# Fitting a minibinder to the helices of an Hpt domain

How does a small protein cover exposed hydrocarbon when charged side chains lie all around it? The site on this Hpt domain-containing protein from Undibacterium has a nonpolar middle, an acidic edge and a largely basic edge. Displacing water pays over the middle, but costs energy wherever a charge is left without a partner.

Target sequence: MPAFNYAAALQAADPEIIDIMAAPFLAALPQYLQDIETAASEQRHSDLRRHAHTLKGLAGNFGAEPIVSLSHTIEELGKQEQSAEAQPLLTTLKNELREFITVLSASA

The starting minibinder has 92 residues and four helices: SSHRIFKKILRNLNPDNFTALYLALKVFIRRMPGLSPEEKDILIKGLKSKRNKFEDIMFDDDDDEEEKEEELEEIAEEFVEIFKFVIKKNSQ

Predicted starting complex, target first:
């Protein structure tokens, strides 16, 4: 499957939103990822739902659709008390985040 | 122009994403020249508390959605009032 073009998504996004949100997002991201990983590992369903919801909203500001989609799925798994099923998605999420961070950092 | 940028953030941040607004306001508060470190800490802690309360209500399985929506609106209005204060102070 073709890789998502994060650079094109950022070019289409609102540049004023990117200017304000890029630095806070990059600074907070390690903690959000840690929170998602911990909640999935410990099957903390409500926490997983909350943390995934937060990442979904933050990523949406940048048009980062693969991260939005993955976060939405993880949020739903938390809501359905199926948090263990989020574990396989975390590797994909981390890979997408790594790629997005590289592009966002270069444009900021 | 700061008002315009924050209005754009509010339109793109729905009630489901108060954390983004909280993070943006925290940055602006930390940069404010007219507040002591103690005043900044009080504002940031207050915003964090409102964000946490908003999330607690949002993700509560309460059946009364009308009351839930009212509580969420009240917290959002309090957040907007702090936002207006920060913008006004930062433009001085």
């Amino acid at each position: 499957m073709p890789a998502f073009n994060y650079a094109a998504a950022l070019q289409a996004a609102d540049p004023e939103i990117i200017d304000i949100m890029a630095a806070p997002f990059l600074a907070a991201l390690p903690q959000y990822l840690q929170d998602i990983e911990t909640a999935a590992s410990e099957q903390r369903h409500s926490d997983l739902r909350r943390h995934a919801h937060t990442l979904k909203g933050l990523a949406g500001n940048f048009g980062a659709e693969p991260i939005v989609s993955l976060s939405h799925t993880i949020e739903e798994l938390g809501k359905q008390e199926q948090s263990a099923e989020a574990q396989p998605l975390l590797t994909t999420l981390k890979n997408e985040l790594r790629e997005f961070i590289t592009v966002l950092s270069a444009s900021a | 122009s700061s008002h315009r940028i924050f209005k754009k953030i509010l339109r793109n941040l729905n009630p489901d994403n108060f954390t983004a607004l909280y993070l943006a306001l925290k940055v602006f508060i930390r940069r404010m020249p007219g507040l002591s470190p103690e005043e900044k800490d009080i504002l940031i802690k207050g915003l964090k508390s409102k964000r946490n309360k908003f999330e607690d209500i949002m993700f509560d399985d309460d059946d009364d959605e009308e009351e839930k929506e009212e509580e969420l609106e009240e917290i959002a209005e309090e957040f907007v009032e702090i936002f207006k204060f920060v913008i006004k102070k930062n433009s001085q």

All structures and binding outcomes here are computed, and none comes from an assay. Each step is compared with the parent sequence, the best design so far. Residues belong to the binder unless marked as the target's.

## Helix 1 and the acidic edge

Problem: What follows from replacing I to L at position 5, K to M at position 8, L to I at position 13 and E to Q at position 55?

Solution: Computed binding goes down, and the parent sequence stays. In the parent, I5 rests against target E16 and I20, while K8 pairs with target D14 and E16. Methionine cannot form those salt bridges, but the variant cannot be placed reliably enough to show a cause.

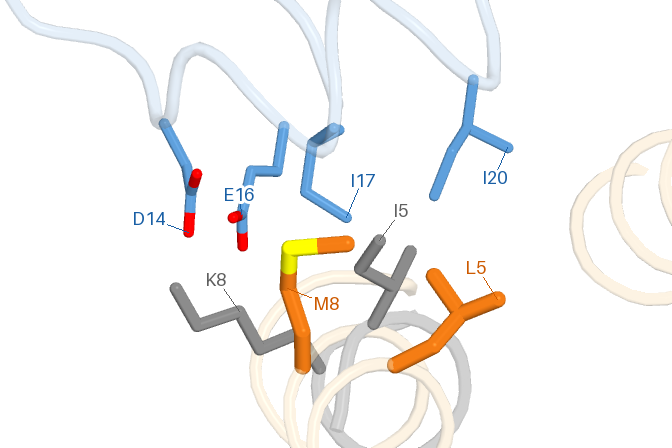
Replacements K to M at position 8 and I to L at position 5, old side chains gray and new orange, with target D14, E16, I17 and I20 in blue. In every panel, a dashed line is a polar contact in that particular model; the description keeps to bonds found in a majority of the models.

## Helices 2 and 3 across the site

Problem: What about I to K at position 5, V to Y at position 27, N to D at position 52 and E to K at position 73?

Solution: This is a predicted gain, and all four carry forward. On helix 2, V27 only grazes target P24, whereas Y27 covers target A23, P24 and A27. That broader nonpolar contact may outweigh the packing lost at position 5.

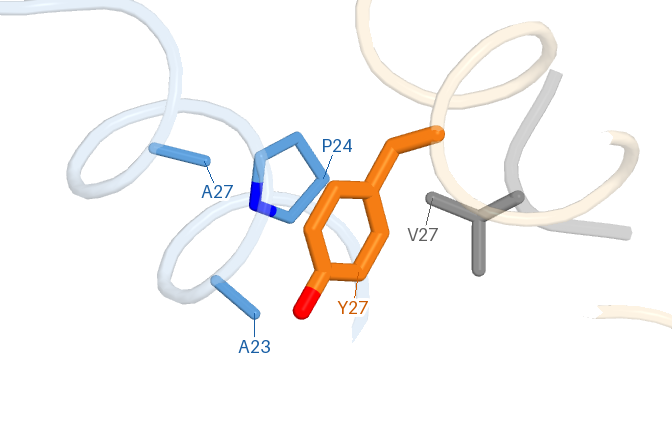
V to Y at position 27, beside target A23, P24 and A27.

Problem: How do R to E at position 30, M to E at position 58, F to L at position 59 and E to K at position 81 fare?

Solution: Predicted affinity is higher, giving a new parent sequence. On helix 3, E58 hydrogen-bonds to target H53, where methionine only packs. L59 retains the packing against target R49, R50 and H53 and adds a backbone hydrogen bond to that R49. Either bond could contribute.

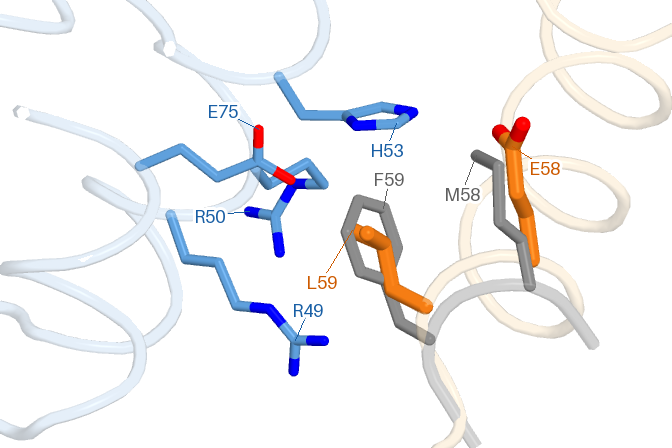
F to L at position 59 and M to E at position 58, with target R49, R50, H53 and E75.

Problem: And A to Q at position 20 with Y to F at position 27?

Solution: The pair brings a predicted loss and is dropped. F27 keeps tyrosine's partners, and Q20 adds a hydrogen bond to target N61 while still touching target M21. The contacts do not explain the loss.

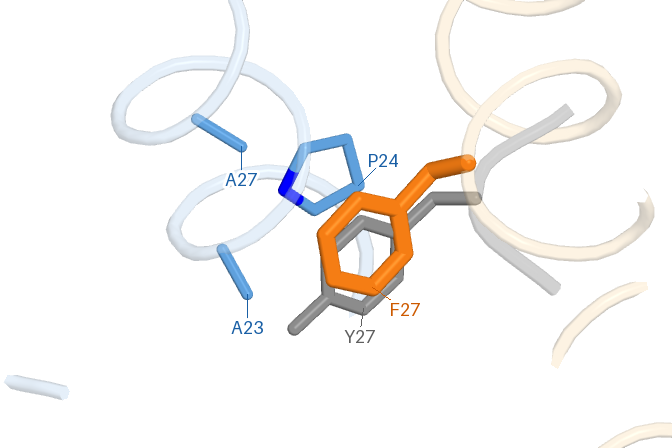
Y to F at position 27, beside target A23, P24 and A27.

Problem: What comes of N to Y at position 17, in the loop before helix 2, and R to V at position 51?

Solution: Computed binding falls sharply, so neither stays. N17 and R51 lightly touch target N61 and Y32, respectively, and their replacements find no lasting partner. Such faint contacts hardly account for the fall.

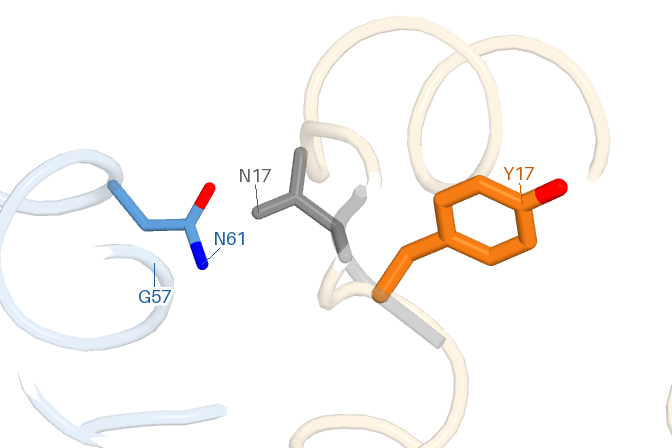
N to Y at position 17, near target G57 and N61.

Problem: What happens with T to I at position 19 and E to I at position 55?

Solution: The design is expected to be a stronger binder, and both are kept. I55 gives up glutamate's salt bridge to target R50 and hydrogen bond to target T54, yet still lies against the arginine. I19 touches target L58 more lightly than threonine does. Perhaps burying fewer polar groups saves the cost of dehydrating them.

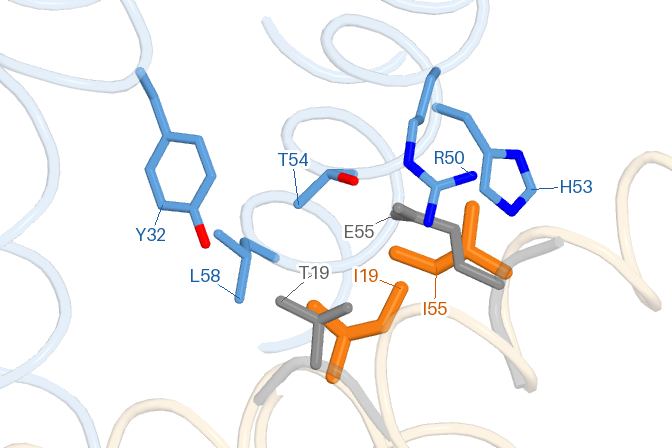
E to I at position 55 and T to I at position 19, with target Y32, R50, H53, T54 and L58.

Problem: How about A to G at position 20, E to K at position 66, L to K at position 72 and S to A at position 91?

Solution: Computed binding goes up, and all four join the parent sequence. Alanine's packing against target M21 gives way to glancing contacts with target M21, L58 and N61. The other three, on helix 4, make no regular target contact, leaving the gain unexplained.

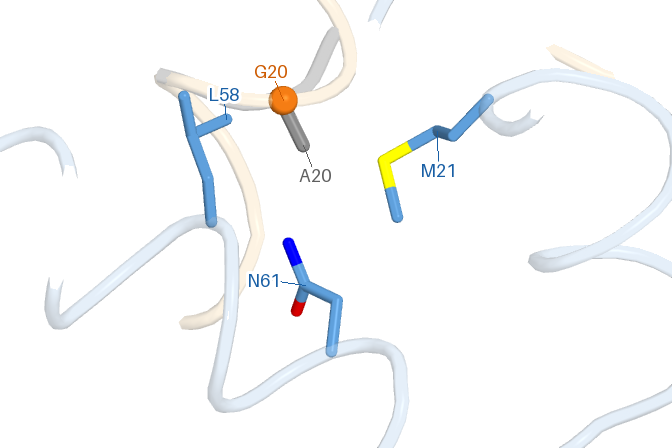
A to G at position 20, near target M21, L58 and N61.

## The charged edges and their neighbors

Problem: Where do K to N at position 5 and L to K at position 59 lead?

Solution: They lead to a large predicted loss and are discarded. N5 loses lysine's salt bridge and hydrogen bond to target D19. K59 trades leucine's packing for a positive charge near target R50, which probably repels it, and D56 loses its bridge to that arginine.

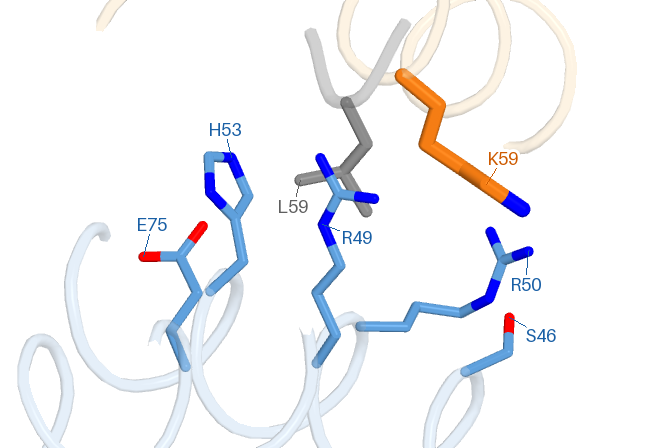
L to K at position 59, with target S46, R49, R50, H53 and E75.

Problem: What of K to S at position 5, F to E at position 28, D to E at position 56 and E to I at position 58?

Solution: Predicted affinity is lower, and the parent sequence stands. S5 hydrogen-bonds to target D19 but cannot pair charges. Also gone are F28's packing against target P24, D56's bridge to target R50 and E58's hydrogen bond to target H53. Any of these may matter.

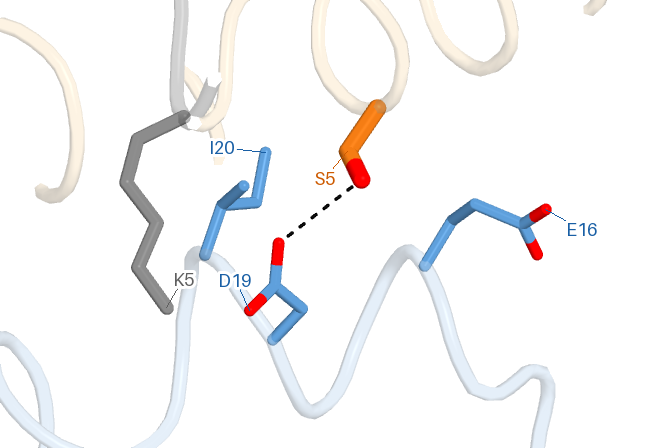
K to S at position 5, with the old binder laid onto the new pose, near target E16, D19 and I20.

Problem: What do K to E at position 26 and G to Q at position 46 do?

Solution: Computed binding is essentially unchanged, and neither is adopted. Neither position steadily engages the target, before or after.

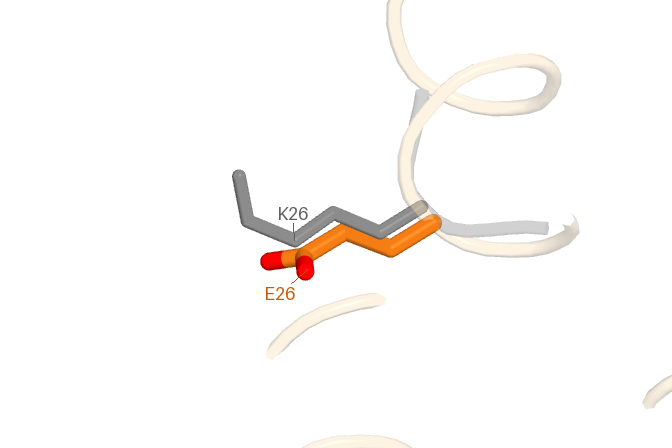
K to E at position 26, with no target residue close enough to draw.

Problem: How do K to N at position 8, Y to V at position 27, I to D at position 55 and D to V at position 56 fare?

Solution: This variant is expected to be a much weaker binder and is set aside. K8's bridge to target D19 disappears, V27 keeps only target P24 of tyrosine's partners, and positions 55 and 56 both release target R50. The damage seems spread across the site.

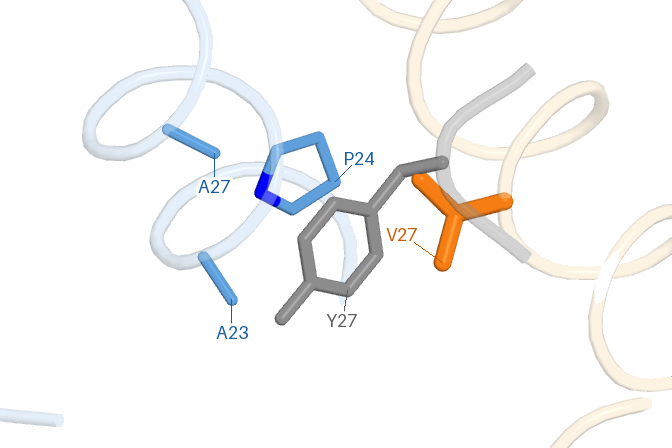
Y to V at position 27, beside target A23, P24 and A27.

Problem: And L to I at position 23 with L to Y at position 59?

Solution: Predicted affinity is far lower, so both leucines stay. I23 exchanges target A28 for target Y32 and T54. Y59 reaches target E75 and K79 but leaves target R50 and H53, suggesting that the new partners cannot make up for the original fit.

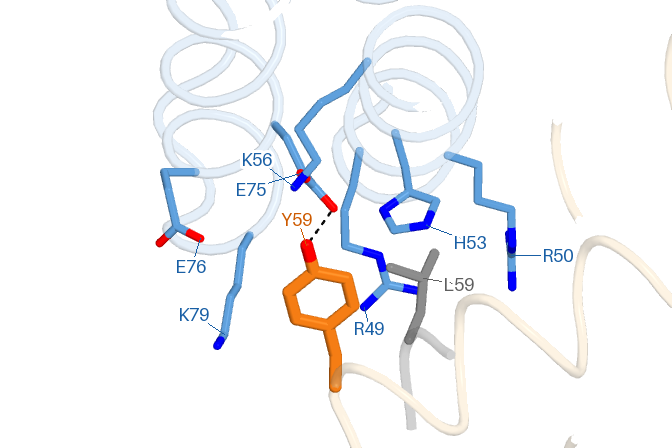
L to Y at position 59, with target R49, R50, H53, K56, E75, E76 and K79.

## Around the junction of helices 1 and 2

Problem: What follows from S to I at position 2, N to R at position 12 and L to M at position 21?

Solution: A predicted gain carries all three forward. Where N12 hydrogen-bonds to target E16, R12 forms salt bridges with target D14 and E16. Flexible methionine settles against target I20 and M21, which leucine only brushes. Both charge and fit plausibly help.

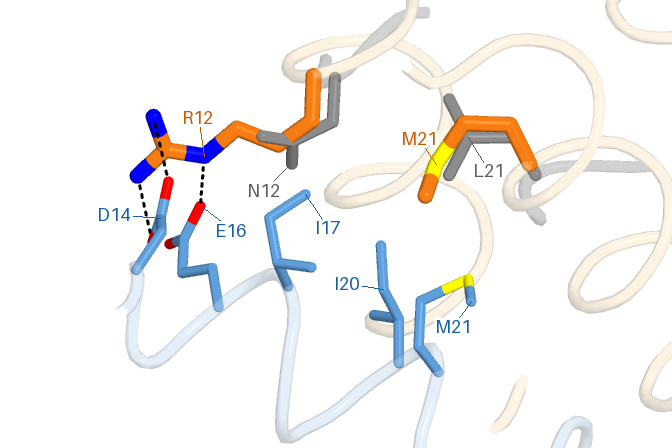
N to R at position 12 and L to M at position 21, with target D14, E16, I17, I20 and M21.

Problem: What about R to P at position 12, I to E at position 19, I to M at position 55 and E to R at position 58?

Solution: Computed binding drops steeply, and none is kept. Proline removes R12's salt bridges and may distort helix 1, while R58 loses the hydrogen bond to target H53. E19's new hydrogen bond to target Y32 and M55's added packing against target H53 apparently cannot compensate.

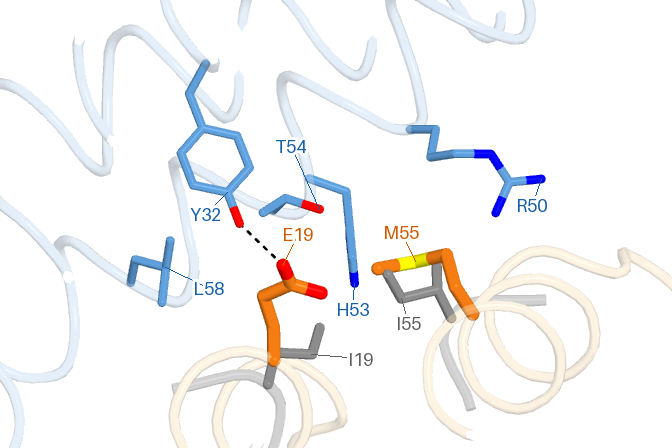
I to M at position 55 and I to E at position 19, with target Y32, R50, H53, T54 and L58.

Problem: What comes of K to Y at position 5 and M to W at position 21?

Solution: The result is a predicted loss, leaving the parent sequence in place. W21 extends methionine's packing to target I17, but Y5 abandons target D19 for target I20. The lost salt bridge may be worth more than the added surface.

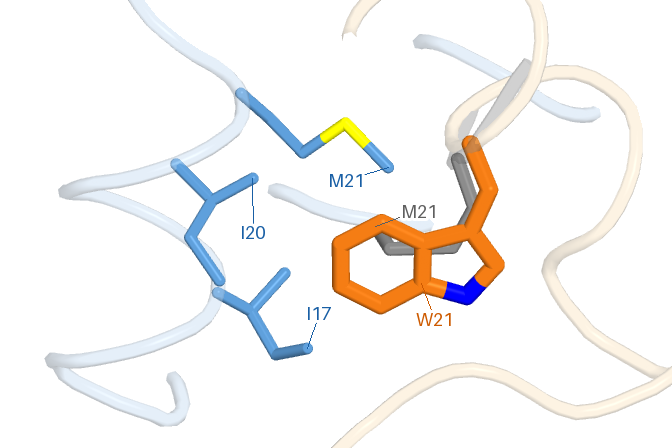
M to W at position 21, beside target I17, I20 and M21.

Problem: How do N to T at position 14 and F to L at position 83 fare?

Solution: Predicted affinity is higher, and both are retained. Neither the loop position nor the helix 4 position holds the target, before or after. N17 gains packing against target M21 while R12 loses some of its own, so the effect may be indirect.

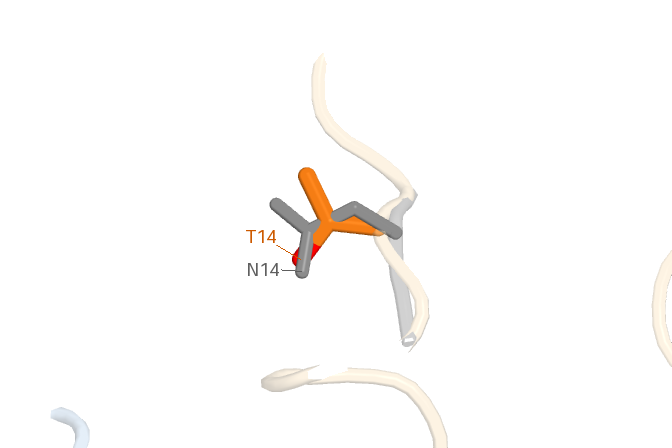
N to T at position 14, with no target residue close enough to draw.

Problem: What happens with I to F at position 9 and R to Y at position 11?

Solution: Computed binding goes down, and the pair is dropped. F9 adds target I17 to isoleucine's contact with target I20, but Y11 forfeits R11's bridge to target E16. K8 and binder M21 also lose their packing against target I20, possibly crowded by the new ring at position 9.

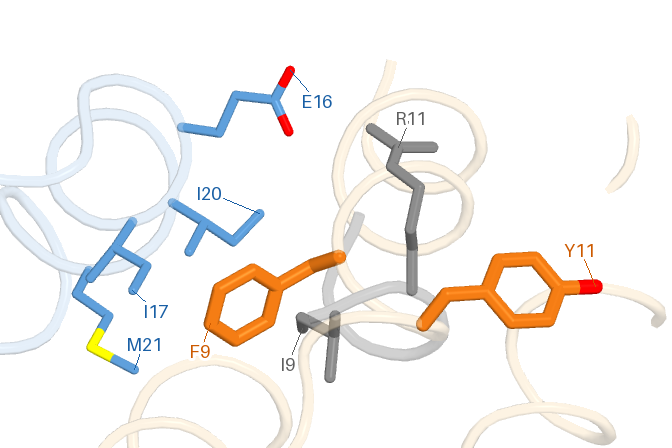
I to F at position 9 and R to Y at position 11, with target E16, I17, I20 and M21.

## The whole interface

The best design overall, with far higher predicted affinity than the start, is: SIHRKFKKILRRLTPDNFIGMYLALKYFIERMPGLSPEEKDILIKGLKSKRDKFIDIELDDDDDEKEKEEEKKEIAEEFVKILKFVIKKNAQ

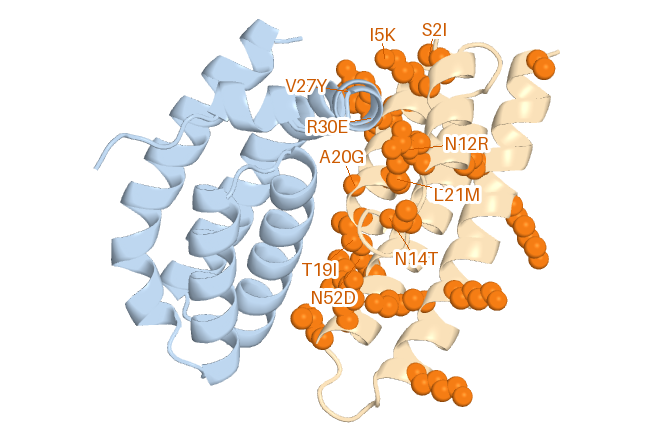
The final complex, with the target pale blue, the binder pale orange and side chains that differ from the start as orange spheres.

What does this target want? Replacements come in groups, so individual preferences remain inferences. The predictions favor positive side chains at binder positions 5, 8, 11 and 12, facing target D14, E16 and D19. Over the nonpolar middle, they favor I9, M21 and L23, aromatic Y27 and F28, and a small residue at position 20. Around target R49, R50 and H53, they favor aliphatic I55 and L59 among acidic D52, D56, E58 and D61.

They disfavor lysine or tyrosine at position 59, valine at position 27, proline at position 12, and trading the positive charges of helix 1 for neutral side chains, even larger ones.